Client: My target is the ribonuclease VapC from Halococcus: MICIDSNVWIYYLDATTPEHDRVRAPMRSALAERSVFVNAVVPLEVTHYLTKRRTGDESFVERFIGLETLTVEALDLNAVRRAHELLTEHPHLGIGGRDASLVAAMERRGVDDLWTHDTGLKRLGERLEWLVVTDPVEDS

The starting binder is a nanobody: QVQLVESGGGLVQAEGSLRLSCLVSGDIPSSYYWGWYRQAPGKQREFVARIKGDGKIMYADSVRGRFTISKDNSKKTLYLQMGSLQPEDTAVYYCRLTGLNSYWGQGTQVTVSS

Here is the predicted structure of the unmutated complex.
């Protein structure tokens, strides 16, 4: 099971991004071969982006929400408390509350593979024993 | 196809030493993480040690100072030198390679008797 951050989703789903061609192949393989995990913040961010950027094709939003390979973890108060602890324990990495909330959800479910292009999350992967961070933009 | 084969497990007395090996067949990009994990009976699999693509090494707090991870790029082999072994180190030890793909070995049993 793999966690895919919003930036990688956006690069995959929006062919006008410069990063699209780099993530296209690894994303197709992951979606065909692996179970995908996110917390609720990720689909909220992705659907917001797609709504603002696309001028008339609601089918992208509906297809994304309807992905059956996607497991979505709810954001509850326990996840918020754990995210707060992560931010307090790892100051100065450039991570925000949304980043910490995603990692807290991963930790709760025992998901240790994260794909992201975010530098702060890559730095967090250098601090957390269990967290493995891959940047498919740079590693593809 | 990438394959991982662990070896070097066995029975050892407390305070003893063991060296685990993981032989990798196939080509692995330099960005991949090379790591050891373990699973004791009735417990979740836990991180032990890893080497990142840039050569940085990380250890779990429970093994720091007792275990040493290394790799030999020419032999495509990852090592775990385990010293000062205790009964709580008893587990199946797994080799893992992680990047755009994730590969696991079959594991090797380590048993530490008191």
């Amino acid at each position: 099971m793999i966690c895919i951050d919003s930036n990688v989703w956006i690069y995959y789903l929006d062919a006008t991004t410069p990063e699209h061609d780099r993530v296209r192949a690894p994303m197709r393989s992951a979606l065909a071969e692996r179970s995908v995990f996110v917390n609720a913040v990720v689909p909220l961010e992705v659907t917001h982006y797609l709504t603002k950027r696309r001028t008339g094709d609601e089918s992208f939003v509906e297809r994304f929400i309807g992905l059956e390979t996607l497991t979505v973890e709810a954001l509850d108060l326990n996840a918020v408390r754990r995210a707060h602890e992560l931010l307090t324990e790892h100051p100065h990495l450039g991570i925000g509350g949304r980043d910490a909330s995603l990692v807290a959800a991963m930790e709760r479910r025992g998901v240790d593979d994260l794909w992201t292009h975010d530098t702060g999350l890559k730095r967090l992967g250098e601090r957390l024993e269990w967290l493995v961070v891959t940047d498919p933009v740079e590693d593809s | 196809q990438v394959q991982l084969v662990e070896s070097g497990g066995g029975l050892v007395q407390a305070e003893g030493s063991l060296r685990l090996s993981c032989l990798v067949s196939g080509d692995i990009p330099s960005s991949y993480y090379w790591g050891w994990y373990r699973q004791a009976p009735g417990k979740q699999r836990e991180f032990v040690a890893r080497i990142k693509g840039d050569g940085k090494i990380m250890y779990a707090d429970s093994v720091r100072g007792r275990f040493t991870i290394s790799k030999d790029n020419s032999k495509k082999t990852l090592y775990l030198q385990m010293g000062s072994l205790q009964p709580e180190d008893t587990a199946v030890y797994y080799c893992r390679l992680t990047g755009l793909n994730s590969y696991w070995g079959q594991g090797t049993q380590v048993t530490v008797s008191s």

Where does it sit?

Consultant: Mostly against the target's C-terminal region, from an acidic patch at E126 and E129, along the strand V132 to T134, to the tail at P136 to S140. Target P26, R34, D112, D113 and W115 complete the site. Numbering is sequential along each chain, not by an antibody scheme. Structures and outcomes alike are computed rather than measured, and each effect reflects how a prediction rates the interface.

Client: What does the binder substitution D54T do in CDR2?

Consultant: It is predicted to diminish binding, so the start remains the running best. Neither residue contacts the target steadily, leaving no direct explanation. Elsewhere, binder M58 loses target R127, and binder D61 loses its backbone hydrogen bond to target E129.

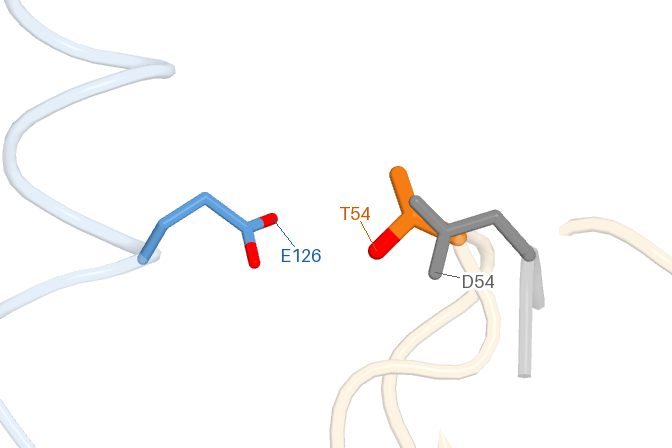
D54T near target E126, with the old side chain gray, the new one orange and target residues blue. These views use one predicted model apiece and draw its polar contacts as dashes; a bond that most other predictions lack is treated as absent in the text.

Client: And G99S with L100Y, in CDR3?

Consultant: That mutant underperforms badly in silico and cannot be placed reliably. Binder G99 had hydrogen-bonded through its backbone to target T134, while binder L100 nestled among target P26, W115, P136 and S140. Either larger residue might crowd this fit.

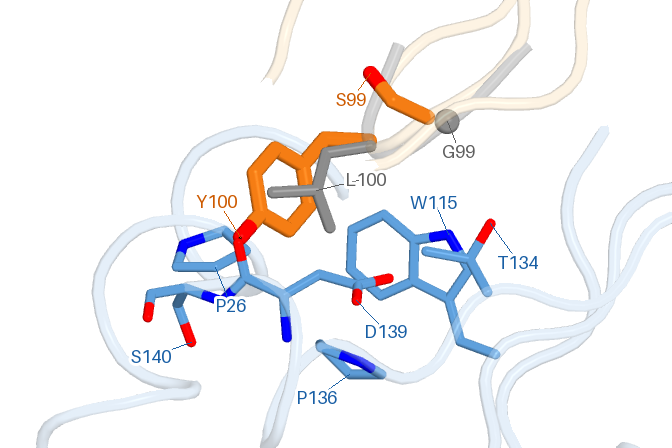
G99S and L100Y with target P26, W115, T134, P136, D139 and S140.

Client: What about Y33H in CDR1 with S102N in CDR3?

Consultant: Predicted binding is essentially unchanged, and neither is kept. Histidine preserves tyrosine's hydrogen bond to the target V133 backbone but loses contact with V132. Asparagine, like serine, only grazes target R34 and D113. Binder R50 and R96 also shed some polar contacts, at no evident net cost.

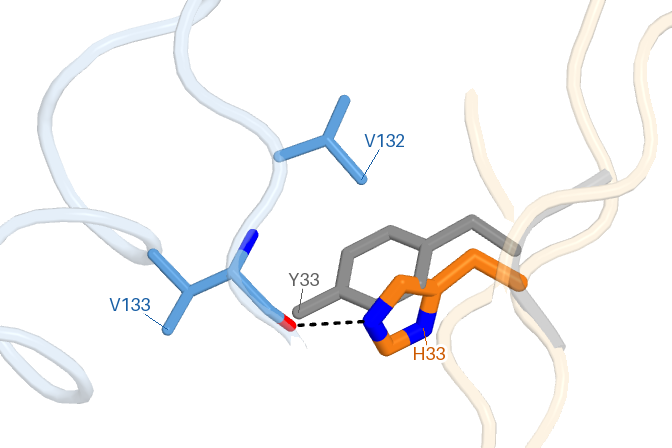
Y33H beside target V132 and V133.

Client: Suppose Y33H comes with K52N, in CDR2.

Consultant: This pair is predicted to boost binding and becomes the running best. Binder H33 now touches target V132 and bonds to the V133 backbone. Binder position 52 gives up its salt bridge to target E126, and binder D61 its bond to target E129, so the contacts don't explain the gain. Neither substitution can take sole credit.

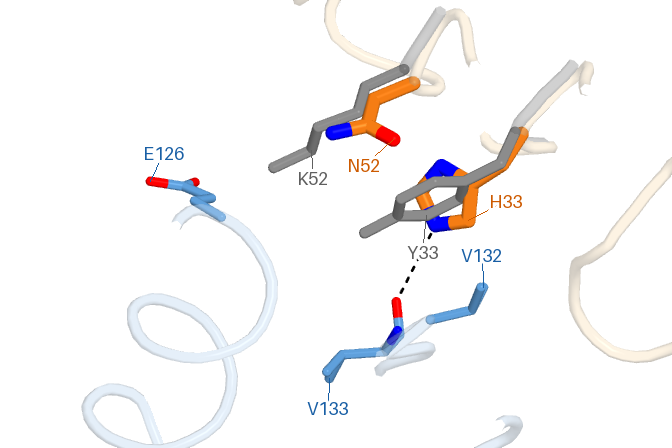
Y33H and K52N with target E126, V132 and V133.

Client: How does Y59S in CDR2 fare with G99L?

Consultant: It falls far below the running best in silico. Binder position 59 skims target E129 either way. Leucine lies against target T134 and D139 but lacks glycine's backbone bond, and binder H33 and T98 lose their hold on the target strand. New contacts elsewhere, including a salt bridge from binder R64 to target E129, apparently cannot compensate.

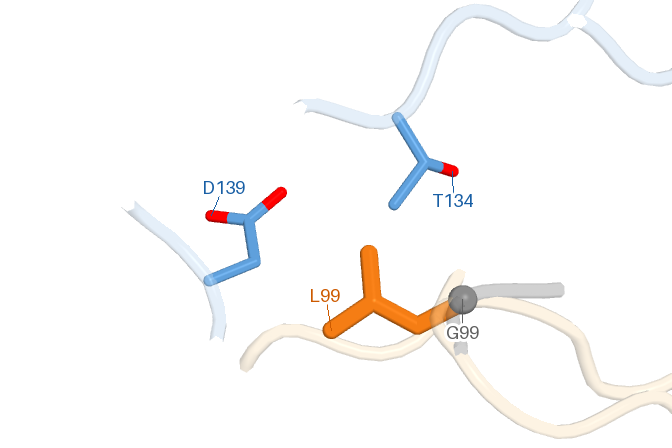
G99L beside target T134 and D139.

Client: And S31D in CDR1 with R50Y in CDR2?

Consultant: Predicted binding diminishes sharply, with no dependable pose. Binder R50 had bonded to the target E129 backbone and leaned on V132, a reach tyrosine may not reproduce. Binder S31 had touched target D139, which could repel an aspartate.

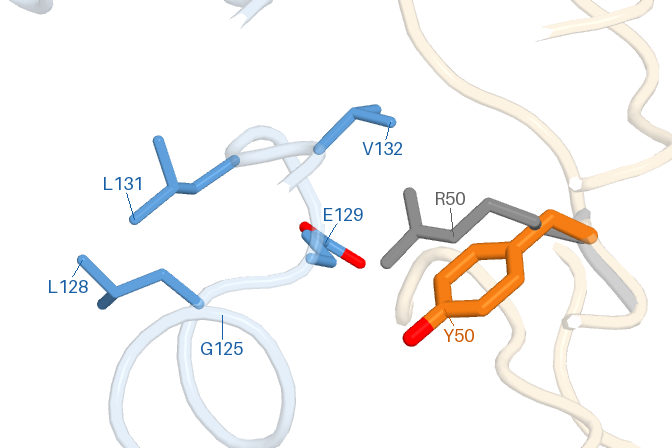
R50Y laid onto the earlier design's pose, with target G125, L128, E129, L131 and V132.

Client: What of T98F and S102Y in CDR3?

Consultant: The mutant underperforms severely in silico, and its placement is uncertain. Binder T98 had rested on target V132, with binder S102 just reaching target R34 and D113. There may be too little room for one or both rings.

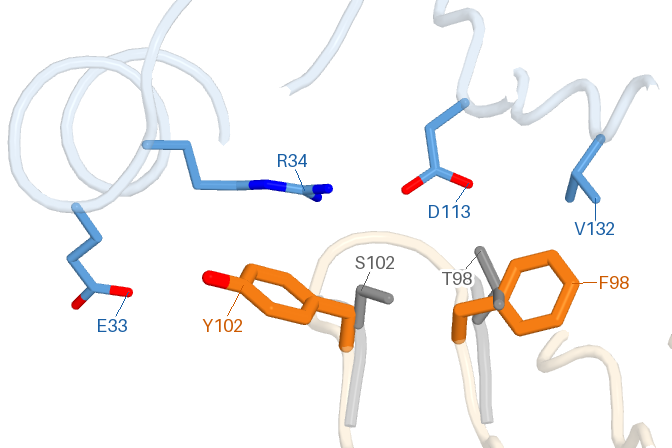
T98F and S102Y with target E33, R34, D113 and V132.

Client: What happens with K56Y and Y59R in CDR2?

Consultant: They are predicted to diminish binding greatly. Tyrosine lies against target E126 and bonds to its backbone, where lysine hardly reached, while arginine loses the old faint contact with target E129. These contacts don't account for so large a drop.

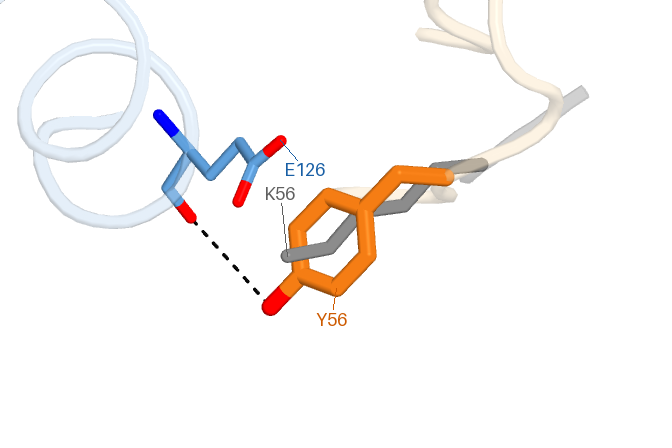
K56Y beside target E126.

Client: What does D54T do on the present running best?

Consultant: Here it outperforms in silico and is carried forward. Binder D54 now sits near the like charge of target E126, and threonine replaces that repulsion with a hydrogen bond. In the starting design, binder K52 paired with that glutamate and position 54 had no steady contact, which may explain the opposite outcome there.

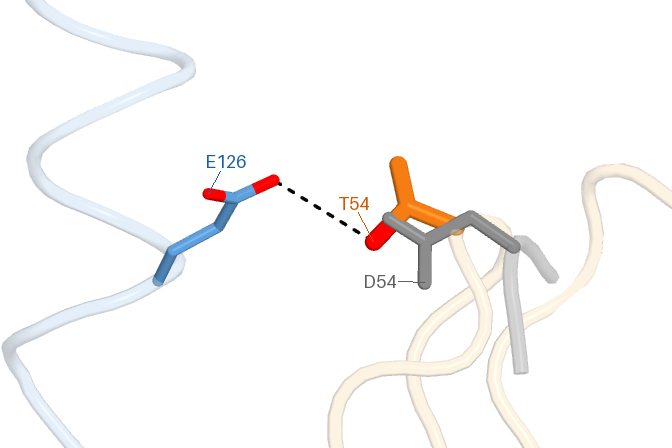
D54T beside target E126.

Client: How about S31D with S102R?

Consultant: Binding is predicted to diminish. The aspartate keeps serine's contact with target D139 but puts acid beside acid. The arginine turns a marginal contact into a close approach to positive target R34. Either repulsion could contribute.

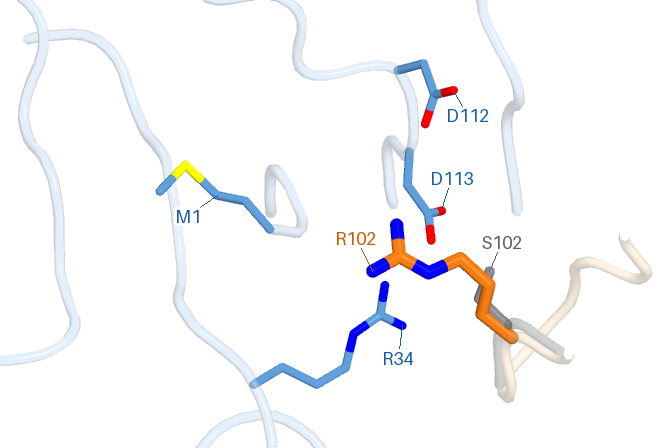
S102R with target M1, R34, D112 and D113.

Client: And Y59T with G99Y?

Consultant: In silico it underperforms by a wide margin, giving no trustworthy pose. Binder Y59 had only brushed target E129, whereas binder G99 bonded to target T134. Glycine may permit a close approach that tyrosine blocks, though the pair doesn't isolate that.

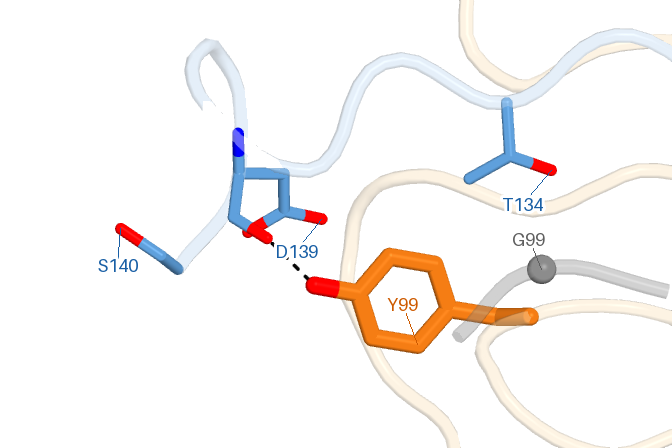
G99Y with target T134, D139 and S140.

Client: What about G99R with L100F?

Consultant: A steep loss of binding is predicted, and the binder has no reliable placement. Arginine may disturb the backbone bond to target T134. Phenylalanine stays hydrophobic, but its rigid ring may not fit leucine's space by target P26, W115 and P136.

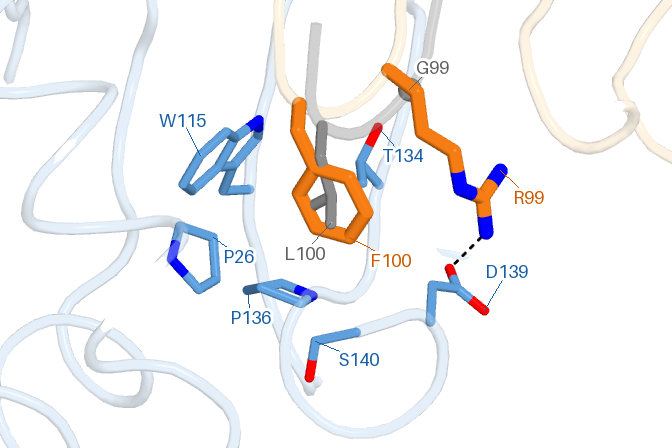
G99R and L100F with target P26, W115, T134, P136, D139 and S140.

Client: Suppose T54D is combined with R96Y in CDR3.

Consultant: That mutant greatly underperforms in silico. Aspartate trades the hydrogen bond to target E126 for a like-charge encounter. Tyrosine exchanges a salt bridge with target D112 for a hydrogen bond to D113. Binder Y37 gains a bond to target D112, but binder G99 loses its own to target T134. Both substitutions make the binder more negative, which probably suits this acidic surface poorly.

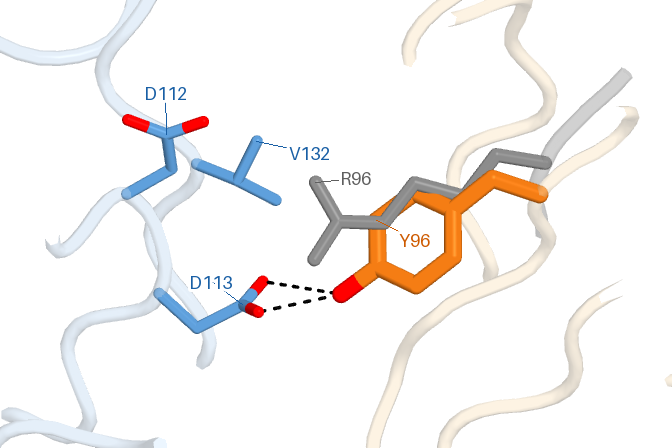
R96Y with target D112, D113 and V132.

Client: What does M58K do alone, in CDR2?

Consultant: It is predicted to diminish binding drastically. Methionine lies across target E126, R127, L128 and E129, while lysine offers just a bond to the E126 backbone. Binder T54 and K56 also lose contacts with that glutamate. Even among acids, nonpolar coverage seems to matter more here than positive charge.

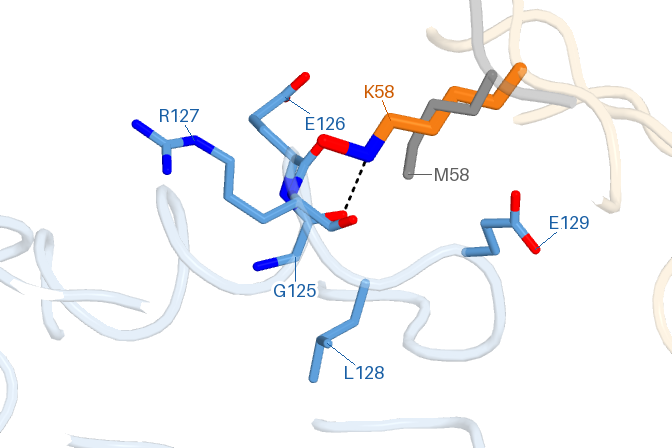
M58K with target G125 through E129.

Client: And M58K together with H33Y?

Consultant: This also lands far below the running best in silico. Tyrosine makes the same strand contacts as histidine. Lysine touches target E129 and bonds to the R127 backbone, covering less than methionine, and binder T54 again loses target E126. Added polar contacts from binder R50 and K56 bring no rescue.

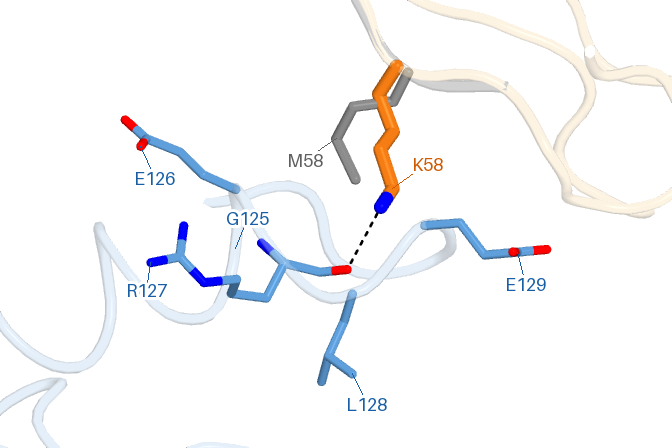
M58K alongside target G125 through E129.

Client: How do T54S and S102N fare?

Consultant: They are predicted to boost binding, and both join the running best. Serine keeps the hydrogen bond to target E126, and binder N52 now touches and bonds to that glutamate too, perhaps because serine leaves more room. Binder position 102 still only grazes target R34 and D113, but the two effects are not separated.

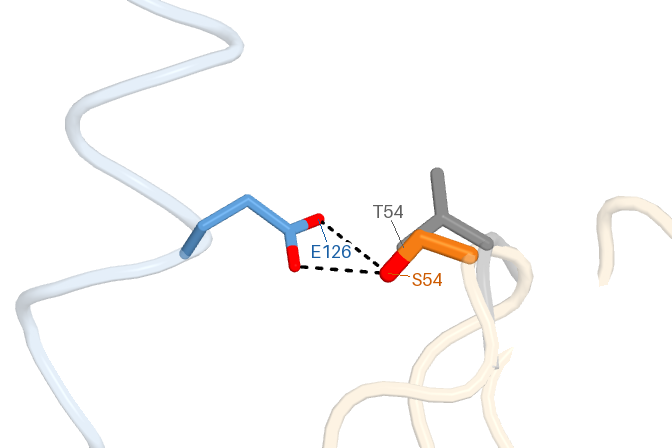
T54S beside target E126.

Client: What about S31P with L100N?

Consultant: Predicted binding diminishes heavily, and the pose shifts. Proline adds target P26, T134 and P136 to serine's contact with D139. Asparagine leaves leucine's largely hydrophobic niche for target S29, and binder N52 and S54 lose their bonds to target E126. Losing the nonpolar anchor may let the binder slide, although proline could also drive the shift.

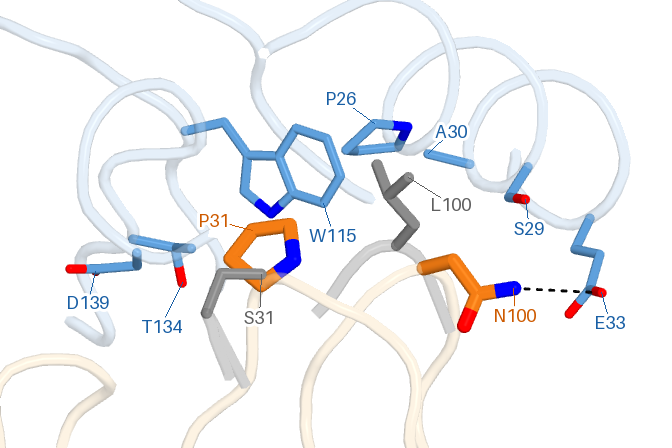
S31P and L100N, the old binder laid onto the new pose, with target P26, S29, W115, T134 and D139.

Client: Which design is best overall?

Consultant: The one carrying Y33H, K52N, D54S and S102N relative to the start, which it far outperforms in silico, with a confidently predicted interface: QVQLVESGGGLVQAEGSLRLSCLVSGDIPSSYHWGWYRQAPGKQREFVARINGSGKIMYADSVRGRFTISKDNSKKTLYLQMGSLQPEDTAVYYCRLTGLNNYWGQGTQVTVSS

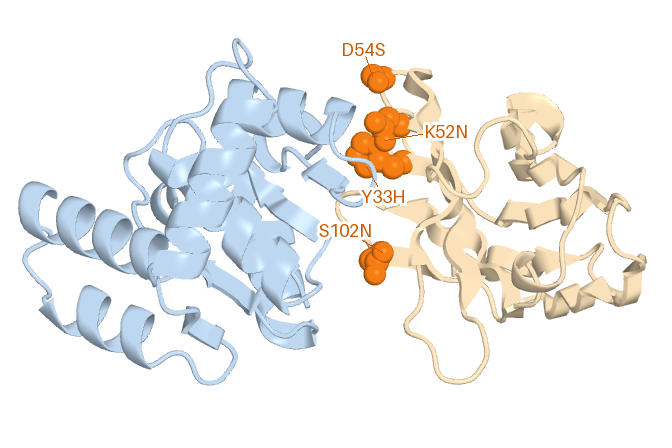
The final complex, target pale blue and binder pale orange, with side chains that differ from the start as orange spheres.

Client: So what does this target want from a binder?

Consultant: Around target E126, the predictions favor small, neutral hydrogen-bonding side chains at binder positions 52 and 54, chosen together because their effects seem interdependent. They favor methionine at binder 58 to cover target E126 to E129. The best design also keeps binder R50 bonded to that stretch's backbone, with salt bridges from binder R64 to target E129 and from binder R96 to target D112.

Along the target strand, the favored arrangement has binder H33 bonding to the backbone, a compact T98 alongside, and G99 reaching target T134. Binder L100 supplies an aliphatic anchor among target P26, W115 and P136.

The predictions argue against lysine at binder 58 and, less specifically, against acids facing target E126 or D139, arginine beside target R34, tyrosine replacing binder R50 or R96, and the K56Y and Y59R pair. Every mutant altering binder 98, 99 or 100 fares far worse in silico. Those all involve paired substitutions, so individual blame is uncertain, but the predictions favor leaving that threonine, glycine and leucine intact.